The target is sirohydrochlorin ferrochelatase from rosids.

Target sequence: MAQPSIRDAFGSCVQQGANRVIVSPFFLFPRRHWHQDIPSLTAEAAKEHPRVSYIITAPLGLHDLLVDVVDDRIQHCLSHVAGDADECAVCVGTSKCRLY

Starting minibinder: GPPPKFGLPIAIFKYERDGDENVYVIIVVAYPVPDDDDDDDDDAEAARALAAAVLHLIVEKLTKNKRFTPVAVLSP

This is the structural model for those sequences.
Amino acid sequence: MAQPSIRDAFGSCVQQGANRVIVSPFFLFPRRHWHQDIPSLTAEAAKEHPRVSYIITAPLGLHDLLVDVVDDRIQHCLSHVAGDADECAVCVGTSKCRLY
Amino acid sequence: GPPPKFGLPIAIFKYERDGDENVYVIIVVAYPVPDDDDDDDDDAEAARALAAAVLHLIVEKLTKNKRFTPVAVLSP
């Protein structure tokens, strides 16, 4: 079975009628080759579809919003343990969110 | 050495926004694959499986957001 590729995904978007394709890399710790590989693969894919524009976003990386996510997880669990909130969606049904 | 071992789990969404454009988003989950001569393929298989699992979880979350309509999930 062939590996998934940006070329095939880009072509699928165009087949669906895309005027613009946004490539969003989801990784926290990009190596140098990954910084170059996704732009290069996207540019190669886009050559076949010159009327379609594209954007490559910054990778997820250690985005400042991740700090807020960590804080949100902590605040929610603390509230639940204190009896001030229900379990979060991740913990519901597991009984894992408690003082040990 | 052998060619780089990497998988690119990919999901495609139609992205809804004001302005009436046909905007599509390609989510690419890249996982690190060691370049060294690690003889144990189990580590590469585990990394690939983790990346695919991460992609499916991302798809589940994004599908709950009305800006994202799932089109396809391409996983190795």

All structures here are computed, and the effect of each swap is inferred from those predictions rather than measured.

The first design makes the swaps Ala53→Leu/Ser75→Val. In the starting binder, Ala53 sits in the helix with no lasting target contact, and Ser75, in the tail, only grazes the target's Pro4. The design is a better predicted binder and becomes the reference, on which further swaps are made. Neither new side chain adds a contact, but the binder's Val28 now meets the target's Pro25, and its Tyr31 reaches the target's Leu28 and Trp34. The benefit may be indirect, through better seating of the binder's second strand.

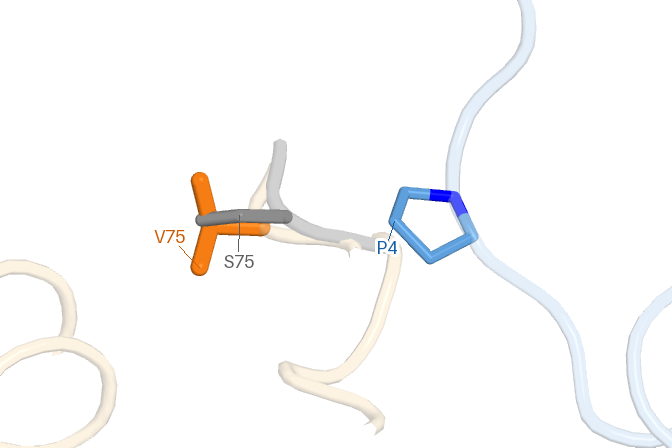
Ser75→Val beside the target's Pro4, with the old side chain in gray, the new one in orange and target residues in blue. Only one of the repeated predictions is pictured each time, with dashes for its possible hydrogen bonds; the description keeps to bonds found in a majority of the models.

Next comes Leu50→His/Pro76→Val. The helix residue Leu50 rests on the target's Leu28 and Phe29, and the terminal Pro76 on its Pro4. Predicted binding is greatly reduced. Val76 keeps that contact and adds the target's Gln3, whereas His50 loses both partners. A polar ring probably makes a poor cover for this greasy patch.

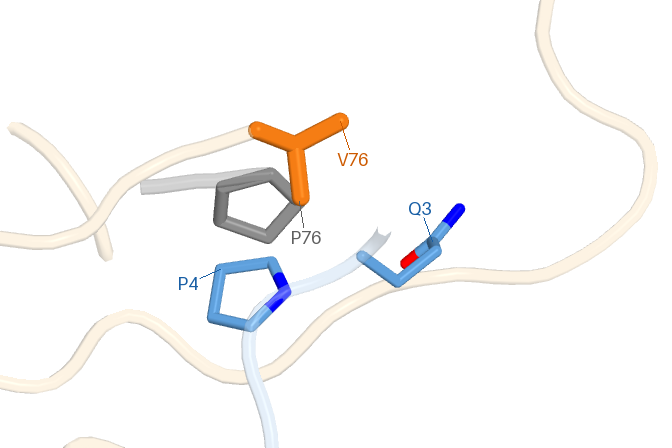
Pro76→Val with the target's Gln3 and Pro4.

In Leu8→His/Ile27→Leu/Val28→Lys/Pro76→Asp, the first-strand Leu8 starts with a backbone hydrogen bond to the target's Pro4 and a contact with its Trp34. Ile27 skims the target's Ser24, Val28 pairs with the target backbone and touches its Pro25, and Pro76 lies against its Pro4. The modelled interaction gets weaker. His8 turns to the target's Gln3 and Leu27 settles against its Ser24, but Lys28 keeps only the backbone bonds and Asp76 comes away. Lost nonpolar contact may outweigh the gains.

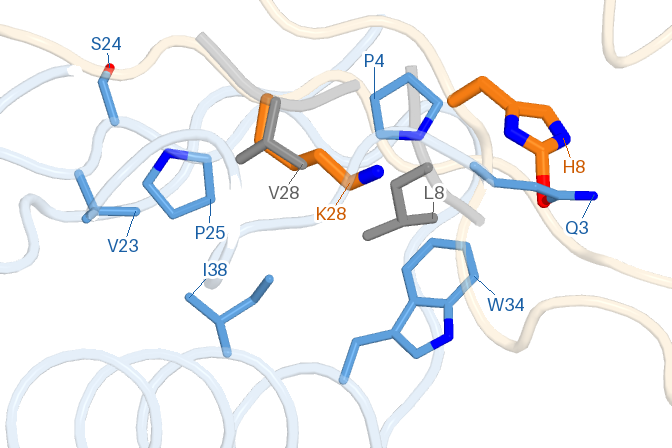
Val28→Lys and Leu8→His, with target residues including Gln3, Pro4, Pro25 and Trp34.

Ile27→Gln/Ala30→Val alters the second strand, where Ile27 hardly reaches the target's Ser24 and Ala30 faces its Phe27 and Trp34. The pair is predicted to strengthen binding, and this design is the new reference. Gln27 hydrogen-bonds to both the side chain and the backbone of the target's Ser24. Val30 keeps its backbone bonds and now touches the target's Phe27 and Ile38. Each suits its surroundings, an amide beside a hydroxyl and a branched hydrocarbon among hydrophobic groups, so either could contribute.

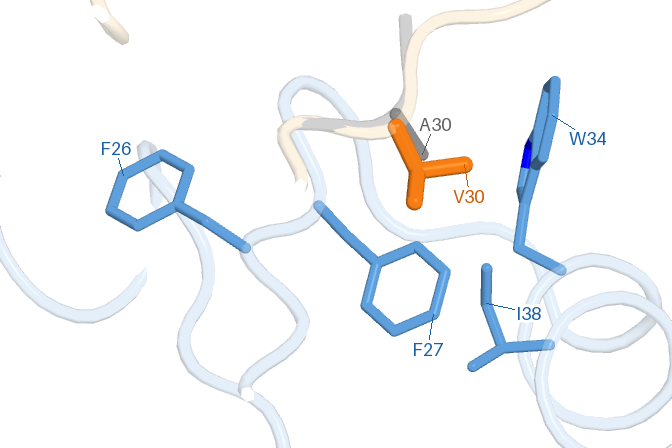
Ala30→Val among the target's Phe26, Phe27, Trp34 and Ile38.

Gly7→His/Val29→Ile replaces a glycine whose backbone bonds to the target's Gln3 and a valine lying against its Phe26. Predicted binding is essentially unchanged, so the reference stays. Ile29 does the same job as valine. His7 loses the bond, but the binder's Lys5 forms a salt bridge with the target's Asp37, which may compensate.

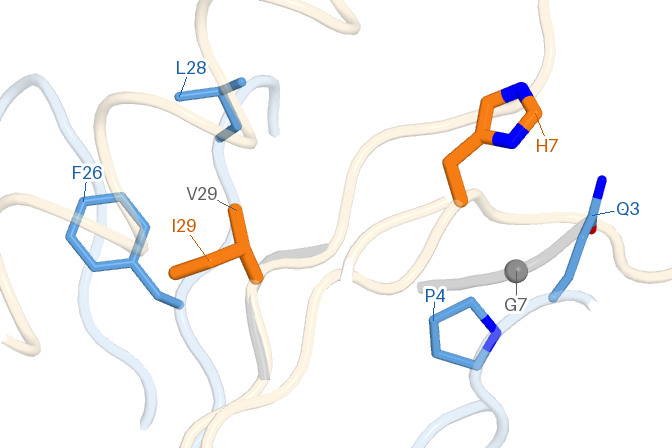
Val29→Ile and Gly7→His near the target's Gln3, Pro4, Phe26 and Leu28.

The swaps Leu8→Val/Ile12→Leu/Val23→Ala/Tyr31→Val involve both of those strands. On the target, Leu8 bonds to the Pro4 backbone, Ile12 touches Ala9 and Cys13, Val23 covers Ile22, and Tyr31 meets Leu28. This is a much poorer predicted binder. Leu12 keeps its partners, but the three smaller residues lose most or all of their contact. Shrinking several side chains at once probably leaves the surfaces poorly fitted.

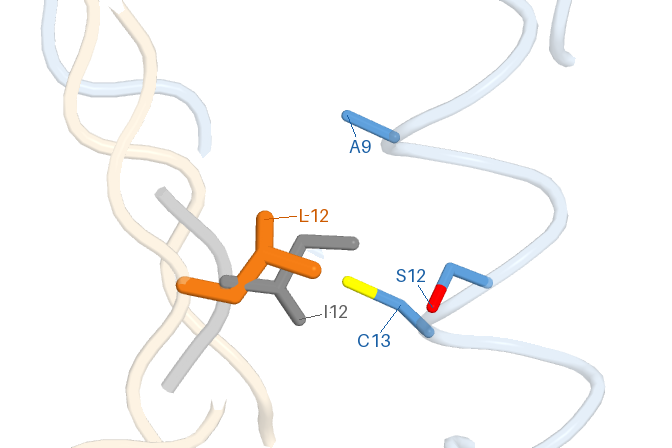
Ile12→Leu with the target's Ala9, Ser12 and Cys13.

With Asn22→Ser/Leu74→Met, the binder changes a second-strand residue that bonds to the backbone of the target's Gly17, Asn19 and Arg20, and a third-strand residue that touches its Pro4. The modelled interaction stays about the same, and the swaps are not kept. Ser22 gives up the Gly17 bond but preserves the backbone pairing, while Met74 also reaches the target's Ala9. That asparagine side chain seems dispensable, unless methionine offsets its loss.

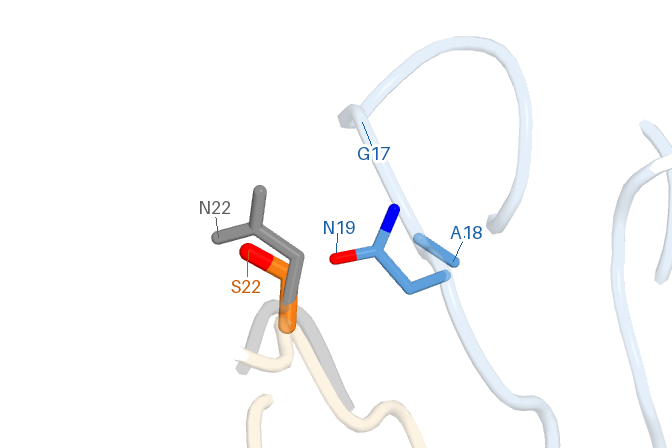
Asn22→Ser beside the target's Gly17, Ala18 and Asn19.

Another design combines Glu21→Ala/Val23→Ser/Val25→Ile/Pro32→Ile. Glu21, in a loop, brushes the target's Arg20, both valines rest on its Ile22, and Pro32 touches its Phe29. It is expected to be a far weaker binder. None of the four replacements holds a steady contact. Uncovering the target's Ile22 is a plausible cause, since serine offers little nonpolar surface, but no single swap can be blamed.

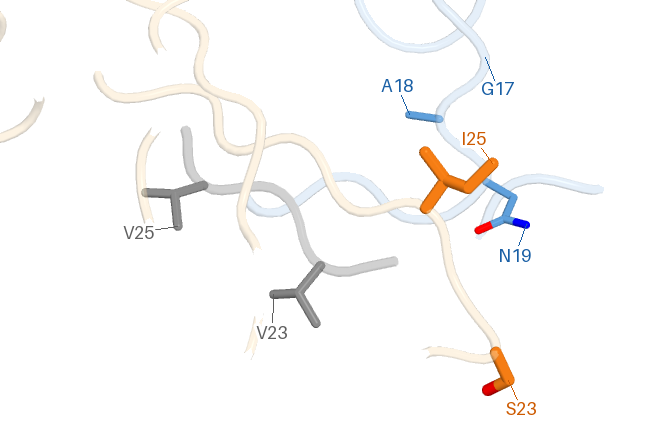
Val25→Ile and Val23→Ser, with the old binder laid onto the new pose and the target's Gly17, Ala18 and Asn19 drawn.

Gly7→Gln/Gln27→Asp changes the glycine bonded to the target's Gln3 and the glutamine bonded to its Ser24. Predicted binding drops sharply. Gln7 still touches the target's Gln3, but Asp27 makes neither Ser24 bond, and the binder's Val30 loses a backbone bond farther along the strand. Since position 7 tolerated histidine, aspartate is the likelier cause: it is shorter than glutamine and brings a charge with no partner.

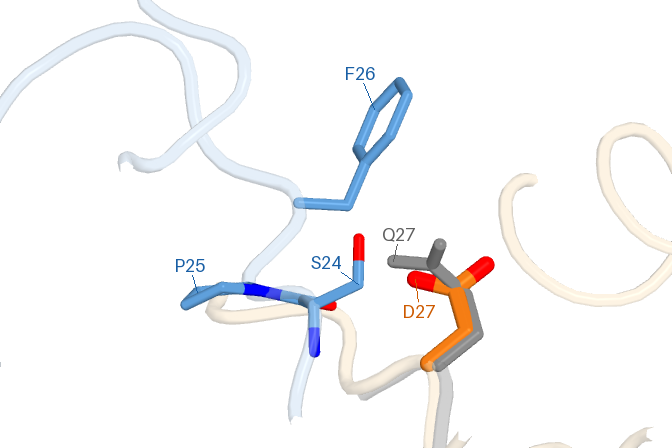
Gln27→Asp with the target's Ser24, Pro25 and Phe26.

Now consider Leu8→Phe/Tyr24→Lys/Ala51→Ile/Ile58→Leu. Leu8 bonds to the target's Pro4, while Tyr24 lies across its Cys13, Gln16 and Ala18 and pairs with its backbone. In the helix, Ala51 is just within reach of the target's Leu28, and Ile58 touches its Phe26. The swaps are predicted to weaken binding severely. The complex is too uncertain for its contacts to be read. Replacing tyrosine's broad ring with a flexible, charged chain is a reasonable suspect, but only one of four.

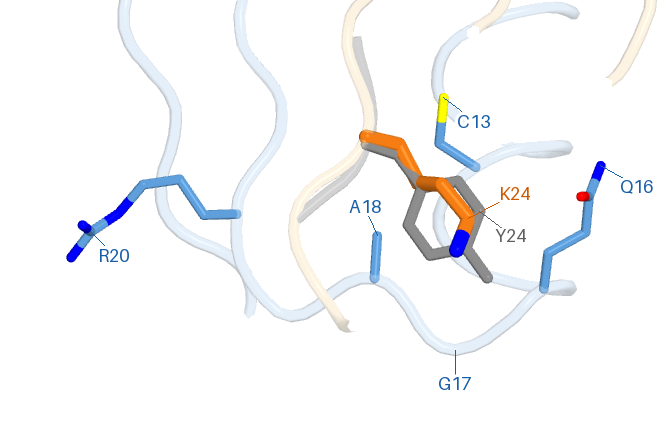
Tyr24→Lys with the target's Cys13, Gln16, Gly17, Ala18 and Arg20.

Gly7→Ala/Val30→Glu/Leu50→Lys/Leu74→Glu acts on residues that meet the target at Gln3, at Phe27 and Ile38, at Leu28, and at Pro4, respectively. The modelled interaction gets much weaker. Glu30 hydrogen-bonds to the target's Trp34 but loses its backbone pairing. Ala7 and Lys50 lose contact, while Glu74 stays by the target's Pro4. Charged groups are costly to bury against nonpolar surfaces, and one new hydrogen bond is unlikely to repay that.

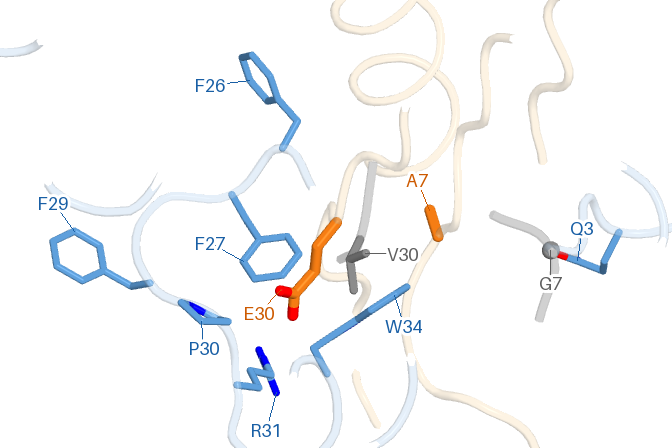
Val30→Glu and Gly7→Ala, with target residues including Gln3, Phe27 and Trp34.

In Asn22→Gly/Val30→Pro/Leu74→Ile/Val75→Ala, the first two residues pair with the target backbone near opposite ends of the second strand, and the other two lie by the target's Pro4. The result is a far poorer predicted binder, with no reliable placement on the target. Glycine makes a strand floppier and proline lacks the backbone NH needed for pairing, so both ends may have come loose.

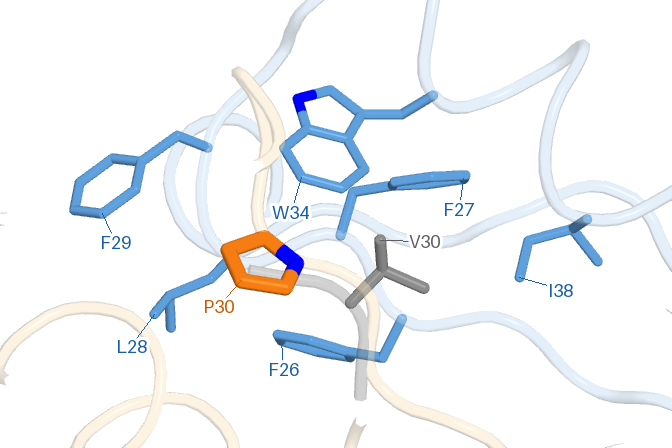
Val30→Pro, with the variant laid onto the reference pose near the target's Phe26, Phe27, Leu28, Trp34 and Ile38.

Pro9→Asn/Arg17→Asn/Asp43→Ala/Pro70→Leu changes four residues without steady target contacts, although the loop residue Arg17 lies near the target's similarly charged Arg20. Predicted binding is improved, and this design takes over as the reference. The replacements make no steady contacts either. However, the repulsion is gone, and the binder's Phe6 now lies against the target's Trp34, Asp37 and Leu41, while positions 7 and 8 lose their backbone bonds to the target. Charge relief may help, as may exchanging two strand prolines for residues better suited to a sheet.

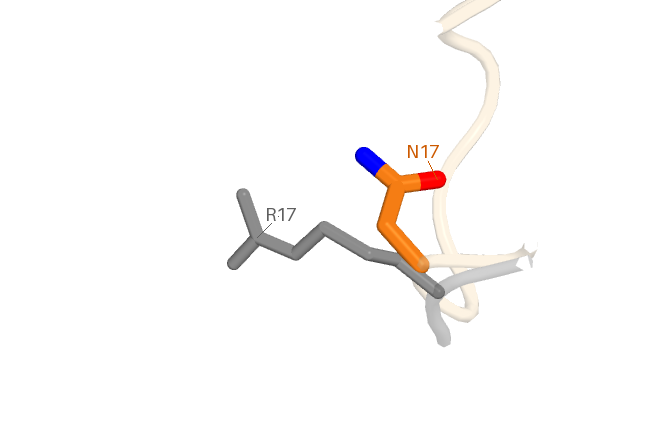
Arg17→Asn, with no target residue close enough to be drawn.

Glu21→Asp/Val30→Pro follows. In this reference Glu21 forms a salt bridge with the target's Arg20, and Val30 bonds to the backbone of its Phe26 and Leu28 while touching its Phe27, Trp34 and Ile38. Binding is predicted to be much weaker. Asp21 trades the salt bridge for a backbone bond to the target's Asn19. Pro30 still touches the two aromatic rings but loses both backbone bonds, which again suggests that proline breaks the strand pairing.

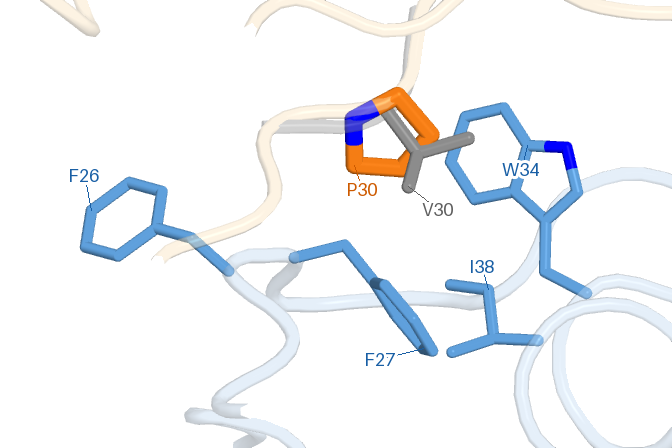
Val30→Pro among the target's Phe26, Phe27, Trp34 and Ile38.

For Val25→Ser/Pro76→Arg, the valine lightly touches the target's Ile22 and Ser24, and the proline rests on its Pro4. The design is expected to be a weaker binder. Arg76 exchanges that contact for a hydrogen bond to the target's Gln3. Ser25 remains marginal, and the binder's Ile26 and Gln27 each lose an interaction. Serine favors strands less than valine does and may unsettle these neighbors.

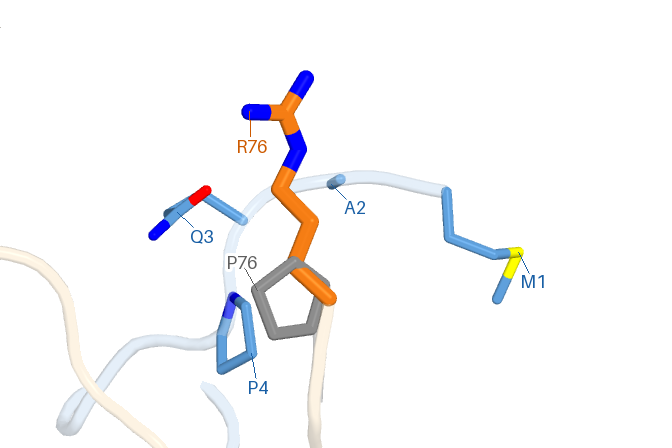
Pro76→Arg with the target's Met1, Ala2, Gln3 and Pro4.

Gln27→Ile/Val30→Ala restores two starting residues, in place of the glutamine bonded to the target's Ser24 and the valine that reaches its Ile38. Predicted binding is reduced. Ile27 touches the target's Phe26 but has no side-chain hydrogen bonds to offer, and Ala30 loses the target's Ile38 and one backbone bond. This supports the value of the earlier pair, still without separating its two members.

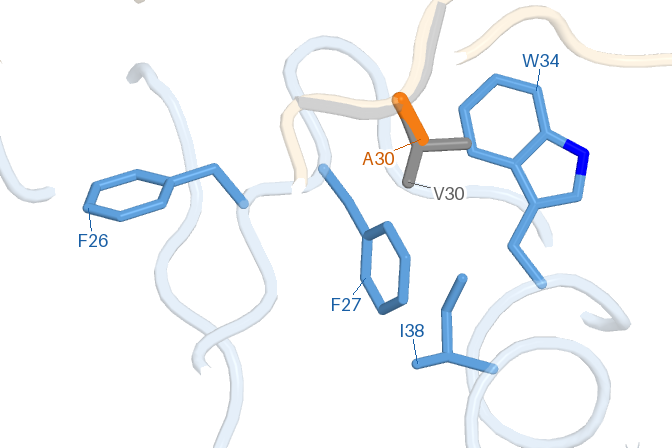
Val30→Ala with the target's Phe26, Phe27, Trp34 and Ile38.

Leu8→Asn/Asn22→Met exchanges a leucine now touching the target's Ser5 and the asparagine bonded to its Gly17. The modelled interaction weakens. Asn8 gains hydrogen bonds to the target's Gln3 and Pro4, and Met22 keeps the backbone pairing but not the Gly17 bond. The design with serine at 22 lost that bond at no evident cost, so the contacts do not readily explain this result.

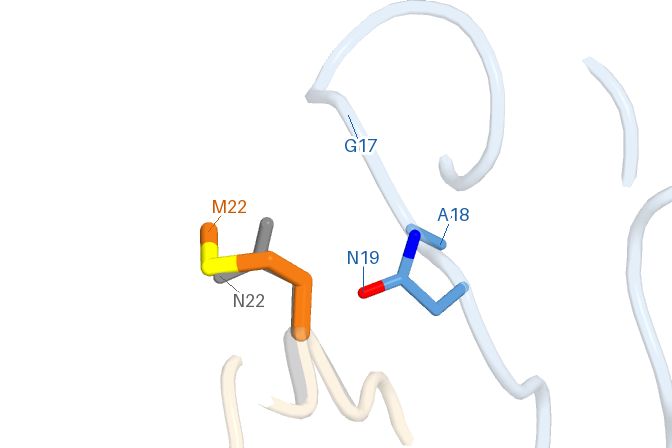
Asn22→Met beside the target's Gly17, Ala18 and Asn19.

The design Phe6→His/Ile10→Leu/Gln27→Asn/Pro76→Tyr touches several sites. On the target, Phe6 covers Trp34, Asp37 and Leu41, Ile10 meets Pro4, Ser5 and Ala9, Gln27 bonds to Ser24, and Pro76 touches Pro4. It is a poorer predicted binder. His6 gains a hydrogen bond to the target's Asp37 and Tyr76 spreads over its N-terminus, but the target's Leu41 and Ala9 each lose a partner. Asn27, like aspartate, misses the Ser24 bonds, suggesting that glutamine's length matters.

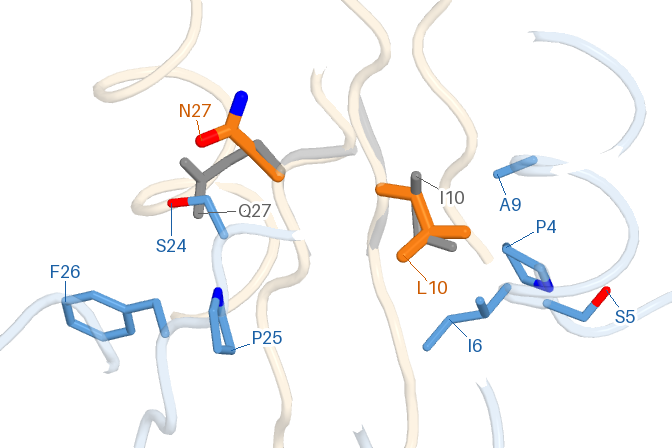
Ile10→Leu and Gln27→Asn, with target residues including Pro4, Ser5, Ala9 and Ser24.

Glu21→Pro/Tyr31→Phe replaces the salt-bridge partner of the target's Arg20 and trims the hydroxyl from the ring against its Leu28. Predicted binding hardly changes, and the reference stands. Phe31 keeps the contact, while Pro21 only grazes the target's Asn19. Both bridge and hydroxyl appear expendable, which points to Pro30 as the main problem in Glu21→Asp/Val30→Pro.

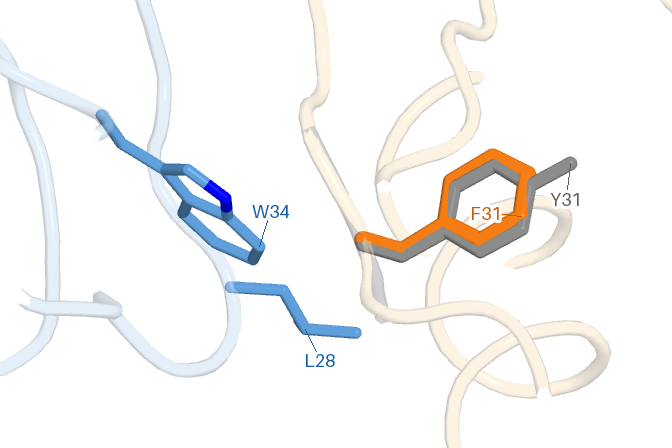
Tyr31→Phe with the target's Leu28 and Trp34.

The best design overall carries Pro9→Asn/Arg17→Asn/Ile27→Gln/Ala30→Val/Asp43→Ala/Ala53→Leu/Pro70→Leu/Ser75→Val. It is a far better predicted binder than the starting design, and its interface is modelled with confidence.

Final minibinder: GPPPKFGLNIAIFKYENDGDENVYVIQVVVYPVPDDDDDDDDAAEAARALAALVLHLIVEKLTKNKRFTLVAVLVP

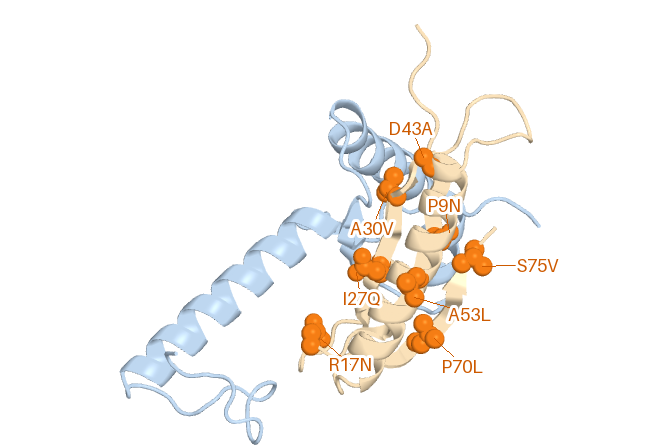
The final complex, with the target in pale blue, the binder in pale orange and side chains that differ from the start as orange spheres.

Against this target, the predictions favor an unbroken binder strand whose positions 22, 24, 26, 28 and 30 pair with the target backbone from Asn19 to Leu28. Along it they favor tyrosine at 24 over the target's Cys13 and Gln16, glutamine at 27 to reach its Ser24, and valine at 30 against its Phe27, Trp34 and Ile38. Nonpolar side chains suit 23, 25, 28 and 29, and either tyrosine or phenylalanine serves at 31. Ile26 makes extensive contact but was never varied.

Around that strand, the preferred models place the binder's Phe6 by the target's Trp34, Ile10 and Ile12 by its Ala9, and Leu50, Val54 and Ile58 over its Phe26, Leu28 and Phe29. Because every design combines swaps, these individual preferences remain inferences. The predictions argue against proline at 30, charged or polar groups on the hydrophobic patches, shorter substitutes for Gln27 and, more tentatively, a positive charge near the target's Arg20. Extra hydrogen bonds at the edge of the interface do not appear to make up for lost strand pairing or nonpolar contact.